User: My target is transcription-repair-coupling factor from Gammaproteobacteria, possibly a single domain, and my binder is a nanobody.

Target sequence: MYKRIASVADNEELDELKVELIDRFGLLPDAAKHLLAVSQMKLRGRALKVKKVEAHDKGGYIEFYPDADINPAFLVNLLQAQPTKFAMEGPTKFKFMEALTDRRQRLSYLNNMLDEFEANRLPNS

Starting nanobody: DVQLQASGGGSVQAGGSLRLSCVASQNLEEFFLVGWYRQVPGSQRERVALIFFQKPHYAGSVEGRFTISRDNAKNSIYLQMNNLKPEDSAVYYCRALTNRDYWGQGTQVTVSS

Backbone model:
């Protein structure tokens, strides 16, 4: 079960897997629910050209591929407005400092960050 | 503390070319945004060209005519400006951004018709 959830390649496969698991088990263990939510977040990140995400109890980072279409003005304004919460490490690694002691809090925080980046993508040419 | 030294400005006839250079006193590889802005007297600085997340971005008015590049070995940022127009006349400032915002002193570009 957990290997299949972690191996999901797209949103259609994830939706099919969710239906299959509900049909087979009815109630999912908290670990499986968490892993499904992580897989969904990773698929969202892929659309934003996110290469890697890490989060722990004191913060983490989002690393982008070089071709990510994030609005430069948005990111600059975010970093300058909150220099104690956000920083860059090198050209593509966005760091955040936040007390995230709970696994659910970490996921919620990351999804909120992805919402901000998604809302501030560069328009299509 | 990072210092940026801009150079390569000058006077040129419309249709001509110039290449601006900006040398940083420290390693440019740590900067997530490097680029060029320009300003005419009485106006705000405007974006000309940026390298952001290693991808170039251009103002619409210069796209196809200007090319931004970076040479990390020389800690330098370049702006190749081709087919220059009188409206390109301005002071050009290089910028480099990490957790701090650094600006060059500017270099004057004057394009006569």
């Amino acid at each position: 079960m957990y290997k299949r959830i972690a191996s999901v390649a797209d949103n259609e496969e994830l939706d099919e897997l969710k239906v299959e698991l509900i049909d087979r088990f009815g109630l999912l263990p908290d670990a499986a629910k968490h892993l499904l939510a992580v897989s969904q977040m990773k698929l969202r990140g892929r659309a934003l050209k996110v290469k890697k995400v890490e989060a722990h109890d004191k913060g983490g980072y989002i690393e982008f591929y070089p071709d990510a279409d994030i609005n430069p003005a948005f990111l600059v304004n975010l970093l300058q407005a909150q220099p104690t919460k956000f920083a860059m490490e090198g050209p593509t690694k966005f760091k955040f400092m936040e007390a995230l002691t709970d696994r659910r809090q970490r996921l919620s925080y990351l999804n909120n960050m992805l919402d901000e980046f998604e809302a501030n993508r560069l328009p299509n040419s | 503390d990072v210092q940026l030294q801009a150079s390569g400005g000058g006077s040129v006839q419309a249709g001509g070319s110039l290449r601006l250079s900006c040398v940083a006193s420290q390693n440019l590889e740590e900067f997530f945004l490097v680029g060029w802005y320009r300003q005419v007297p009485g106006s705000q600085r405007e974006r000309v060209a940026l390298i952001f997340f290693q991808k170039p971005h251009y103002a619409g008015s210069v796209e196809g005519r200007f090319t931004i590049s970076r040479d990390n070995a020389k800690n330098s940022i370049y702006l190749q400006m081709n087919n220059l127009k009188p409206e390109d006349s301005a002071v050009y400032y290089c910028r480099a951004l990490t957790n701090r915002d650094y600006w060059g002193q500017g270099t004057q570009v004057t394009v006569s018709s």

What is the site like?

Advisor: It spans a target helix bearing Pro72, Leu75, Val76 and Leu79, strand residues including Phe64 and Met88, and neighbouring loops. All structures and outcomes here come from comparing computed models of the interface, not from measurement. Numbering runs sequentially along each chain, not by an antibody scheme, and residues are the binder's unless assigned to the target.

User: Assuming p.Leu33Tyr were built, would it beat the starting design?

Advisor: Probably not; it is predicted to fall short. Neither design docks convincingly, so no contacts explain the response to a larger, aromatic side chain in CDR1. The start remains the baseline.

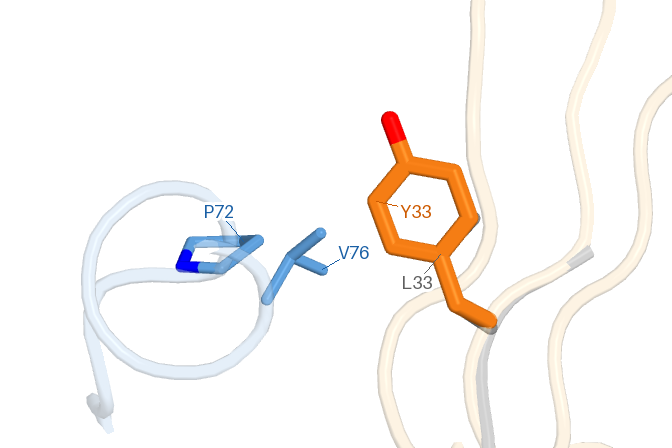
p.Leu33Tyr, with the old side chain gray, the new one orange, and target Pro72 and Val76 blue. Dashes in these pictures mark polar contacts in a single prediction; the discussion ignores those that don't recur across predictions.

User: Are p.Glu30Leu and p.Leu33Val likely to make the binder stickier?

Advisor: No, it is predicted to be less sticky. CDR1 loses a negative charge and has one hydrophobic side chain shortened, still without a reliable placement.

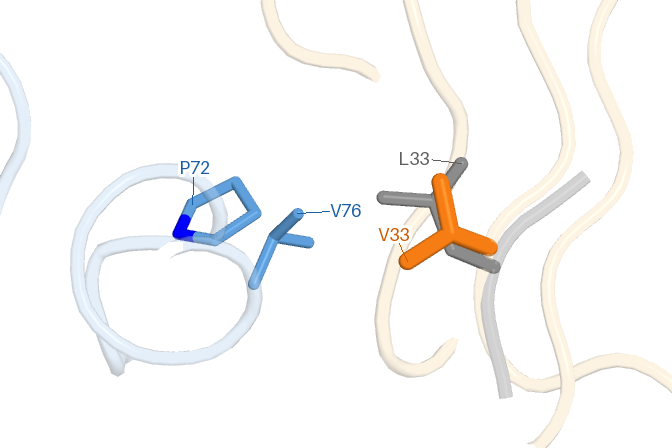
p.Leu33Val beside target Pro72 and Val76.

User: Were the binder to carry p.Asn99Tyr, how would it fare?

Advisor: Likely worse than the baseline. A small CDR3 amide becomes a bulky ring, but the models are too uncertain to supply a reason.

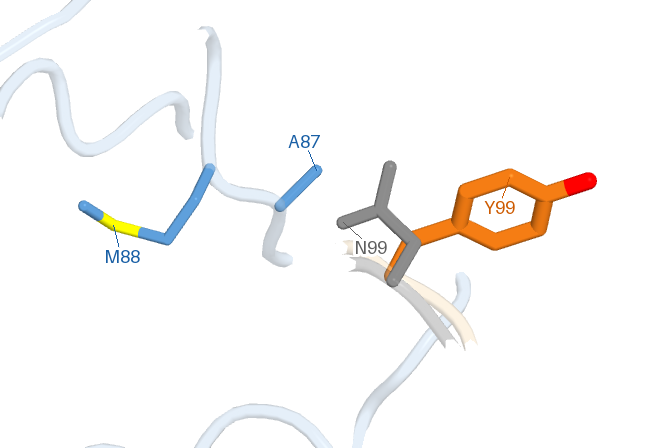
p.Asn99Tyr with target Ala87 and Met88.

User: Is binding preserved with p.Phe52Leu, p.Pro56Thr, p.Leu97Ile and p.Thr98Ser?

Advisor: No, predicted binding is reduced. CDR2 loses an aromatic ring and a rigid proline, while CDR3 changes conservatively. Docking stays unresolved, and no single mutation can be blamed.

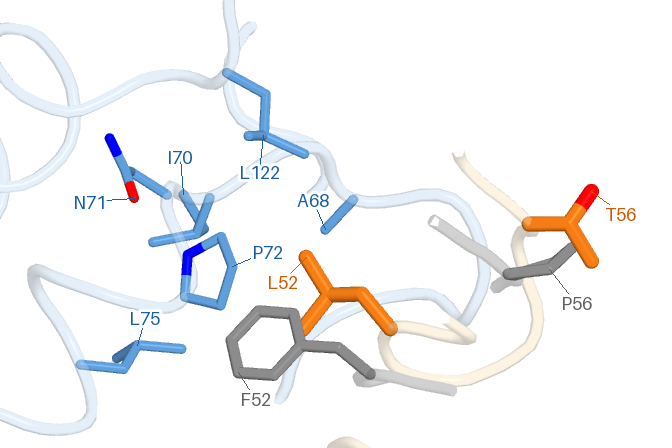
p.Phe52Leu and p.Pro56Thr with target Ile70, Pro72, Leu75 and Leu122.

User: Would a variant with p.Glu30Gln, p.Phe32Asp, p.Leu33Trp and p.Phe53His beat the baseline?

Advisor: Probably not; it is expected to fall short. Turning two phenylalanines in CDR1 and CDR2 polar may remove useful hydrophobic surface, though there are no dependable contacts to check.

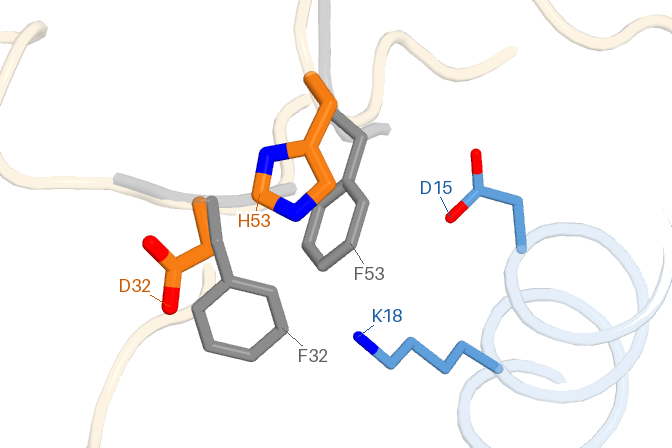
p.Phe53His and p.Phe32Asp with target Asp15 and Lys18, the old binder overlaid on the new pose.

User: Are p.Glu30Arg and p.Thr98Asp likely to make it stickier?

Advisor: Yes, it is predicted to be stickier, and both mutations enter the baseline. The nanobody now settles into a defined pose. Yet Arg30 in CDR1 only grazes target Gly90, and Asp98 in CDR3 has no consistent target partner. The changed charges may act indirectly, perhaps by positioning the loops so that Phe32, Phe52 and Phe53 meet the target's hydrophobic surface. Neither mutation can take sole credit.

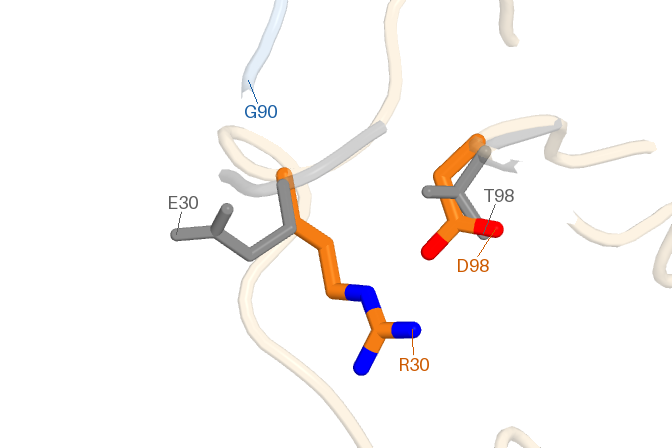
p.Glu30Arg and p.Thr98Asp with target Gly90.

User: How would it fare carrying p.Leu50Glu and p.Phe53His?

Advisor: Likely far worse than the baseline. In CDR2, Leu50 brushes target Pro72, while Phe53 nestles among target residues including Phe64, Ile70, Leu75 and Met88. An acid and a more polar ring plausibly suit these greasy surroundings poorly, and the pose becomes uncertain.

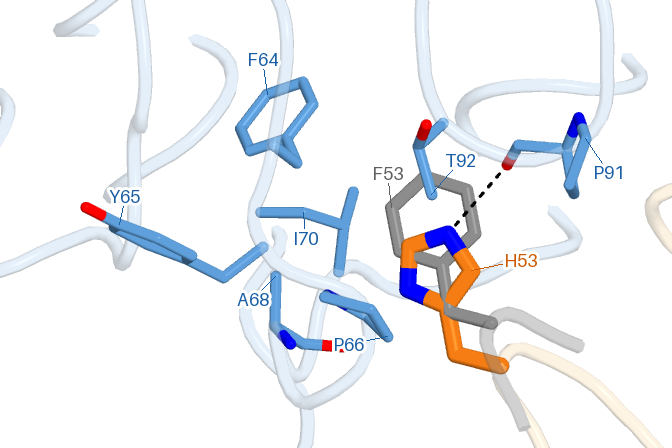
p.Phe53His with target Phe64, Pro66, Ile70 and Pro91.

User: Is binding preserved with p.Arg30Gln and p.Phe32Leu?

Advisor: No, predicted binding drops sharply, and reliable docking is lost. In CDR1, Phe32 covers target Leu75, Val76, Leu79, Met88 and Pro91, a patch leucine may be too small to span. Losing the charge of Arg30 could also matter, despite its faint contact.

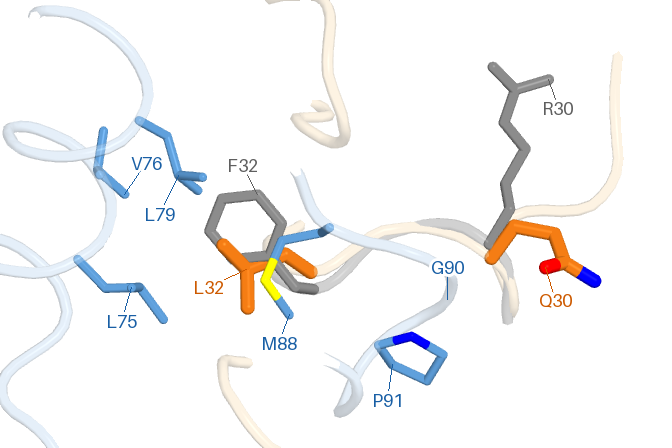
p.Phe32Leu and p.Arg30Gln with target Leu75, Leu79, Met88 and Gly90.

User: Assuming p.Glu29Asn, p.Arg30His, p.Leu50Ile and p.Arg95Ser were combined, would that beat the baseline?

Advisor: Probably not; it is predicted to fall far short. The original residues only skim the target: Glu29 and Arg30 around its Gly90, Leu50 at its Pro72, and CDR3's Arg95 at its Val76 and Gln80. Such light contacts don't explain why the pose is lost; altered charge or loop shape might.

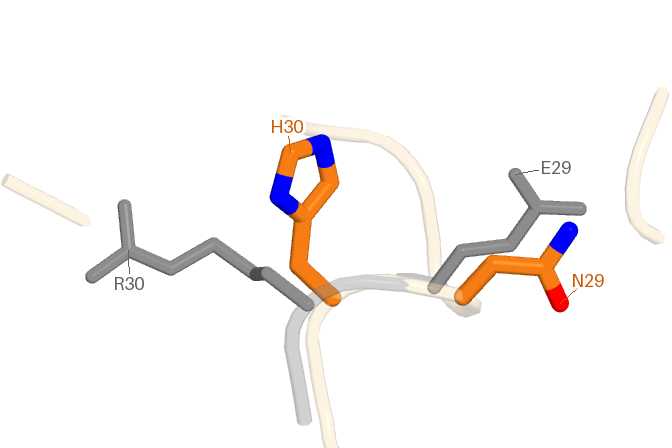
p.Glu29Asn and p.Arg30His, with no target residue close enough to draw.

User: Are p.Leu50Met, p.Phe52Asp, p.Phe53Lys and p.Asp101Glu likely to make it stickier?

Advisor: No, it is modelled as far less sticky, with no settled placement. Phe52 lies against target Ile70, Asn71, Pro72 and Leu75, so charging both it and Phe53 probably spoils hydrophobic packing. Lengthening Asp101 in CDR3 may also disturb its hydrogen bond to target Gln80.

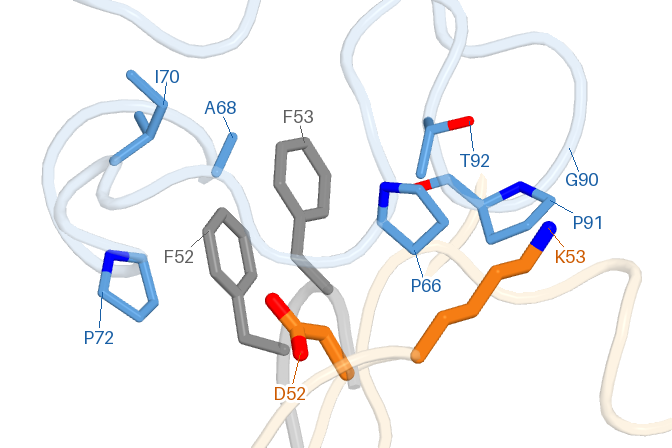
p.Phe53Lys and p.Phe52Asp overlaid on the earlier pose, with target Ile70, Pro72 and Pro91.

User: Were it to carry p.Phe32Ile and p.Lys55Asn, how would it fare?

Advisor: Likely worse than the baseline, and its docking becomes doubtful. Isoleucine lacks the broad face that Phe32 lays on the hydrophobic patch. In CDR2, Lys55 rests against target Asp67 and forms a salt bridge with target Asp69, which neutral asparagine cannot make. Either loss could be responsible.

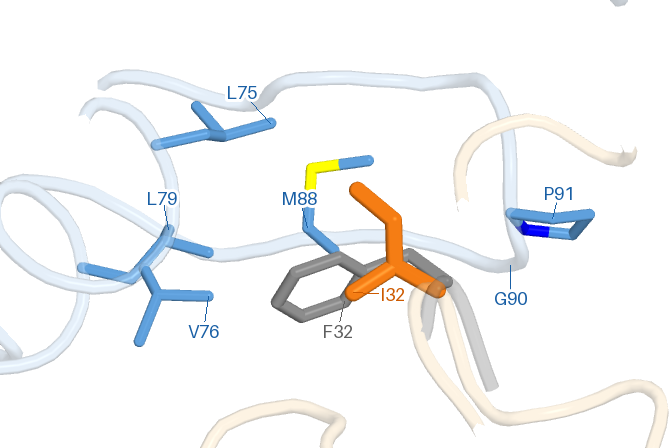
p.Phe32Ile with target Leu75, Val76, Leu79 and Met88.

User: Is binding preserved with p.Leu28Ile, p.Phe32Tyr, p.Phe52Leu and p.Phe53Gly?

Advisor: No, computed binding is greatly reduced, and no clear pose remains. Leu28 in CDR1 has no stable target contact, but all three phenylalanines do. Removing the side chain at 53 probably leaves a gap, and a hydroxyl at 32 may be costly to bury, although this round isolates neither.

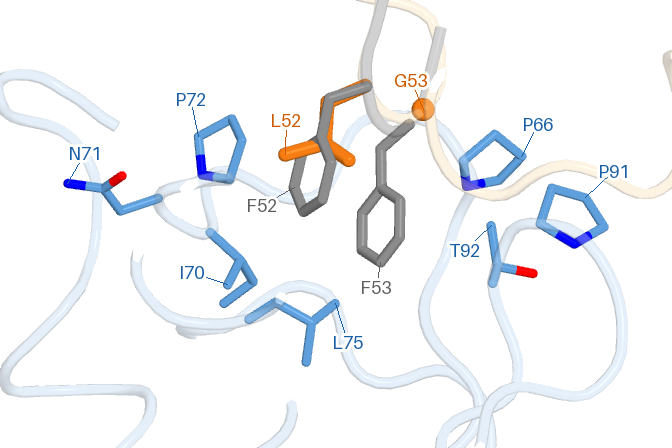
p.Phe53Gly and p.Phe52Leu overlaid on the earlier pose, with target Pro66, Ile70 and Pro72.

User: Would a variant with p.Arg95Phe and p.Asn99Asp beat the baseline?

Advisor: Probably not; they are predicted to be about even, so the baseline stays. The pose differs, however. Asn99 sits against target Ala87 and hydrogen-bonds to the backbone of target Met88, whereas Asp99 meets target Arg104 and Leu107. Phe95 loses the light contacts of Arg95. Similar outcomes can conceal different interfaces.

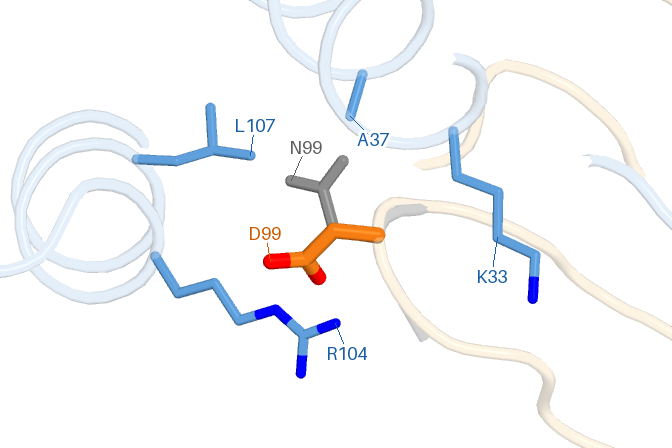
p.Asn99Asp with target Arg104 and Leu107, the old binder overlaid on the new pose.

User: Is p.Phe52Leu alone likely to make it stickier?

Advisor: Yes, it is predicted to be stickier, and this becomes the baseline. Leu52 keeps contact with target Ile70 and Pro72 but gives up target Asn71 and Leu75. Elsewhere, Leu50 now presses against target Pro72, Gln54 gains a backbone-to-backbone hydrogen bond with target Pro66, and Phe32 leaves target Val76. The smaller side chain may let CDR2 sit closer. Both earlier losing combinations containing this mutation gave no sign of that benefit.

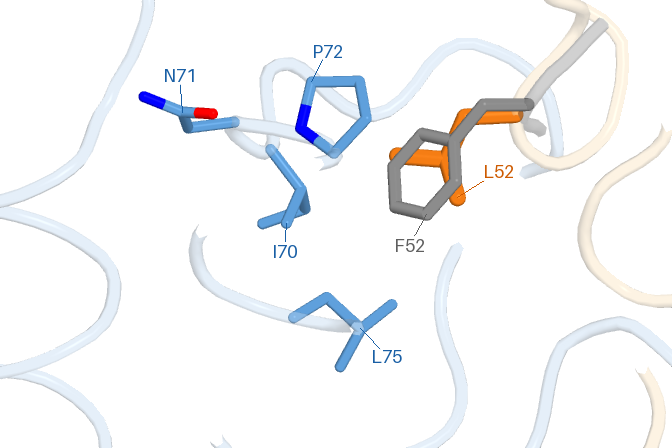
p.Phe52Leu with target Ile70, Asn71, Pro72 and Leu75.

User: How would it fare with p.Phe31Asp, p.Phe32Ile, p.Leu50Phe and p.Phe53Tyr?

Advisor: Likely far worse than the baseline, without a trustworthy pose. Phe31 in CDR1 merely brushes target Pro91, but the other mutations alter close packing. Position 32 loses its ring, 50 gains bulk beside target Pro72, and 53 adds a hydroxyl in largely nonpolar surroundings. Any could upset the fit.

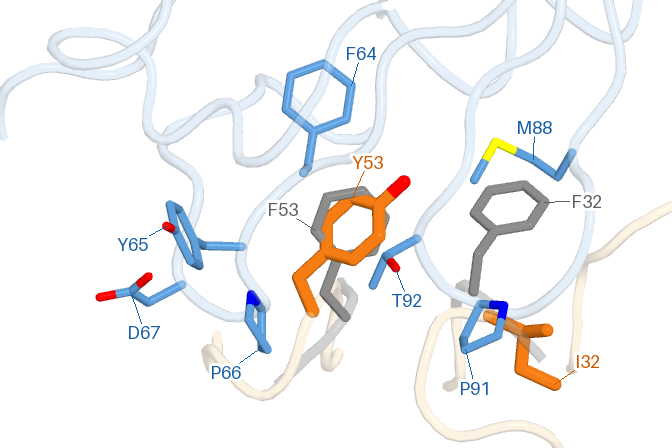
p.Phe53Tyr and p.Phe32Ile overlaid on the earlier pose, with target Phe64, Met88 and Pro91.

User: Is binding preserved with p.Phe31Met and p.Arg100Asn?

Advisor: It is predicted to be preserved and improved, so both carry forward. The contacts don't explain why: Met31 grazes target Pro91 just as phenylalanine does, and neither arginine nor neutral asparagine at 100 in CDR3 steadily engages the target.

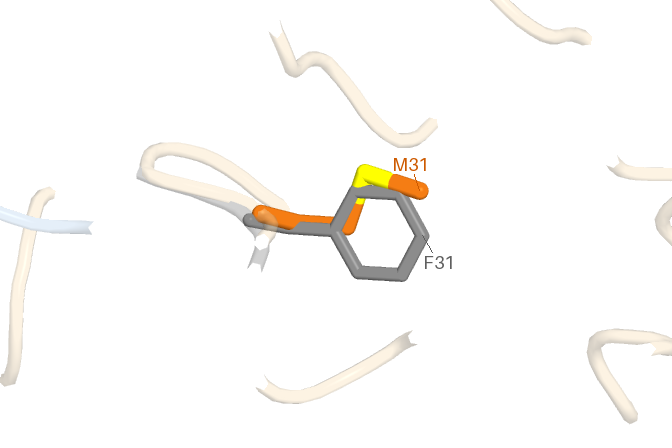
p.Phe31Met, with no target residue near enough to show.

User: Assuming p.Met31Phe, p.Phe53Met, p.Gln54Thr and p.His57Asp were built together, would that beat the baseline?

Advisor: Most likely, yes; predicted binding improves, and all four are kept. In CDR2, flexible Met53 retains target Phe64, Pro66 and Thr92 while releasing target Ala68, Leu75 and Pro91. Thr54 keeps the backbone pairing with target Pro66 and adds a hydrogen bond to that backbone. Asp57 still lies against target Pro72 and gains a hydrogen bond to target Ser125. Restored Phe31 remains peripheral. The new polar contacts may drive the gain, but the mutations are not tested separately.

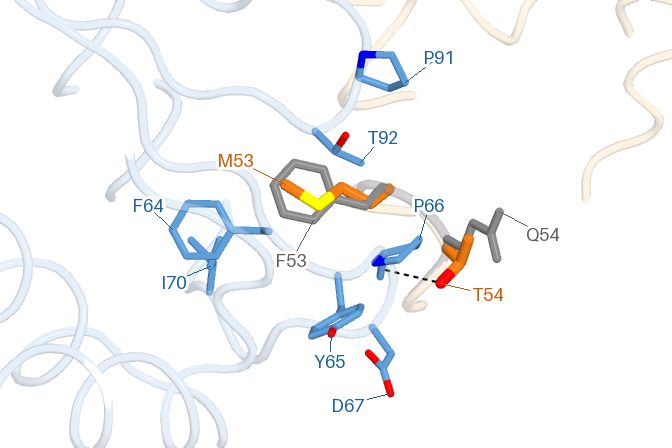
p.Phe53Met and p.Gln54Thr with target Phe64, Pro66 and Thr92.

User: Are p.Glu29Tyr, p.Phe31Leu, p.Leu52Ser and p.Lys55Arg likely to make it stickier?

Advisor: No, it is predicted to be far less sticky and no longer docks reliably. Glu29 and Phe31 only skim target Pro91. Small, polar serine probably forfeits Leu52's packing against target Ile70 and Pro72, and arginine, though still positive, may not reproduce Lys55's salt bridge.

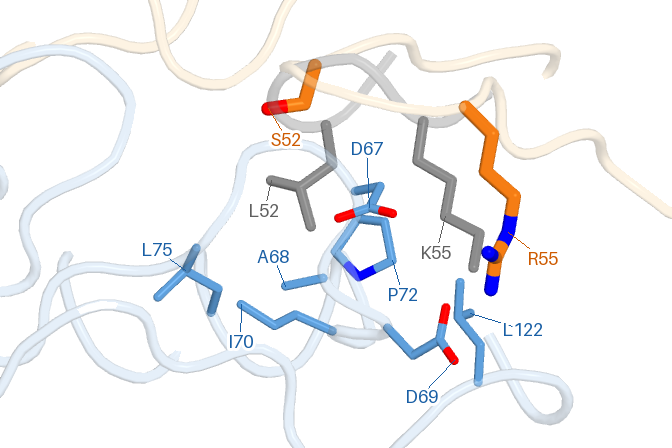
p.Lys55Arg and p.Leu52Ser overlaid on the earlier pose, with target Asp69, Ile70 and Pro72.

User: Which design comes out best?

Advisor: The one from round seventeen, carrying p.Glu30Arg, p.Phe52Leu, p.Phe53Met, p.Gln54Thr, p.His57Asp, p.Thr98Asp and p.Arg100Asn. It is predicted to bind far better than the start, with moderate confidence in its interface.

Final sequence: DVQLQASGGGSVQAGGSLRLSCVASQNLERFFLVGWYRQVPGSQRERVALILMTKPDYAGSVEGRFTISRDNAKNSIYLQMNNLKPEDSAVYYCRALDNNDYWGQGTQVTVSS

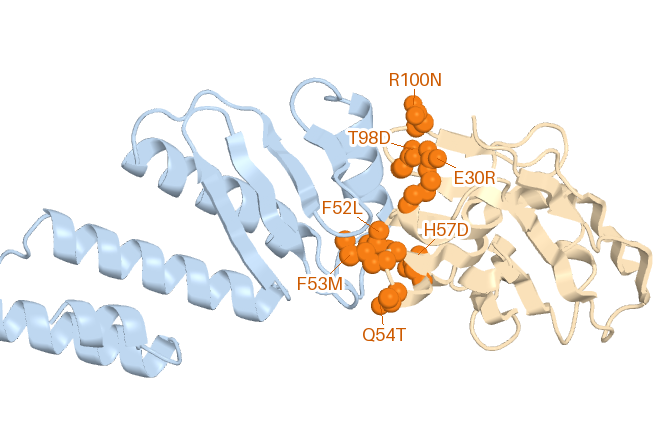
The final complex, target pale blue and binder pale orange, with side chains that differ from the start as orange spheres.

User: What does this target want from a binder?

Advisor: The predictions favor a hydrophobic centre: Phe32 against target Leu75, Leu79, Met88 and Pro91, leucines at 50 and 52 around target Pro72, and methionine or phenylalanine at 53 beside target Phe64. Leu97 adds packing against target Val76.

Around that centre they favor polar partners: Lys55 for target Asp69, Asp101 for target Gln80, Thr54 and Asn99 for the target backbone at Pro66 and Met88, and Asp57 and framework Arg47 for target Ser125. Arg30 with Asp98 appears worth keeping despite little direct contact.

They disfavor combinations that replace Phe32, put charged or polar residues at 50, 52 or 53, or strip 53 to glycine. Those warnings rest on grouped mutations. The cleanest evidence is at 52, where the models prefer leucine to the larger phenylalanine.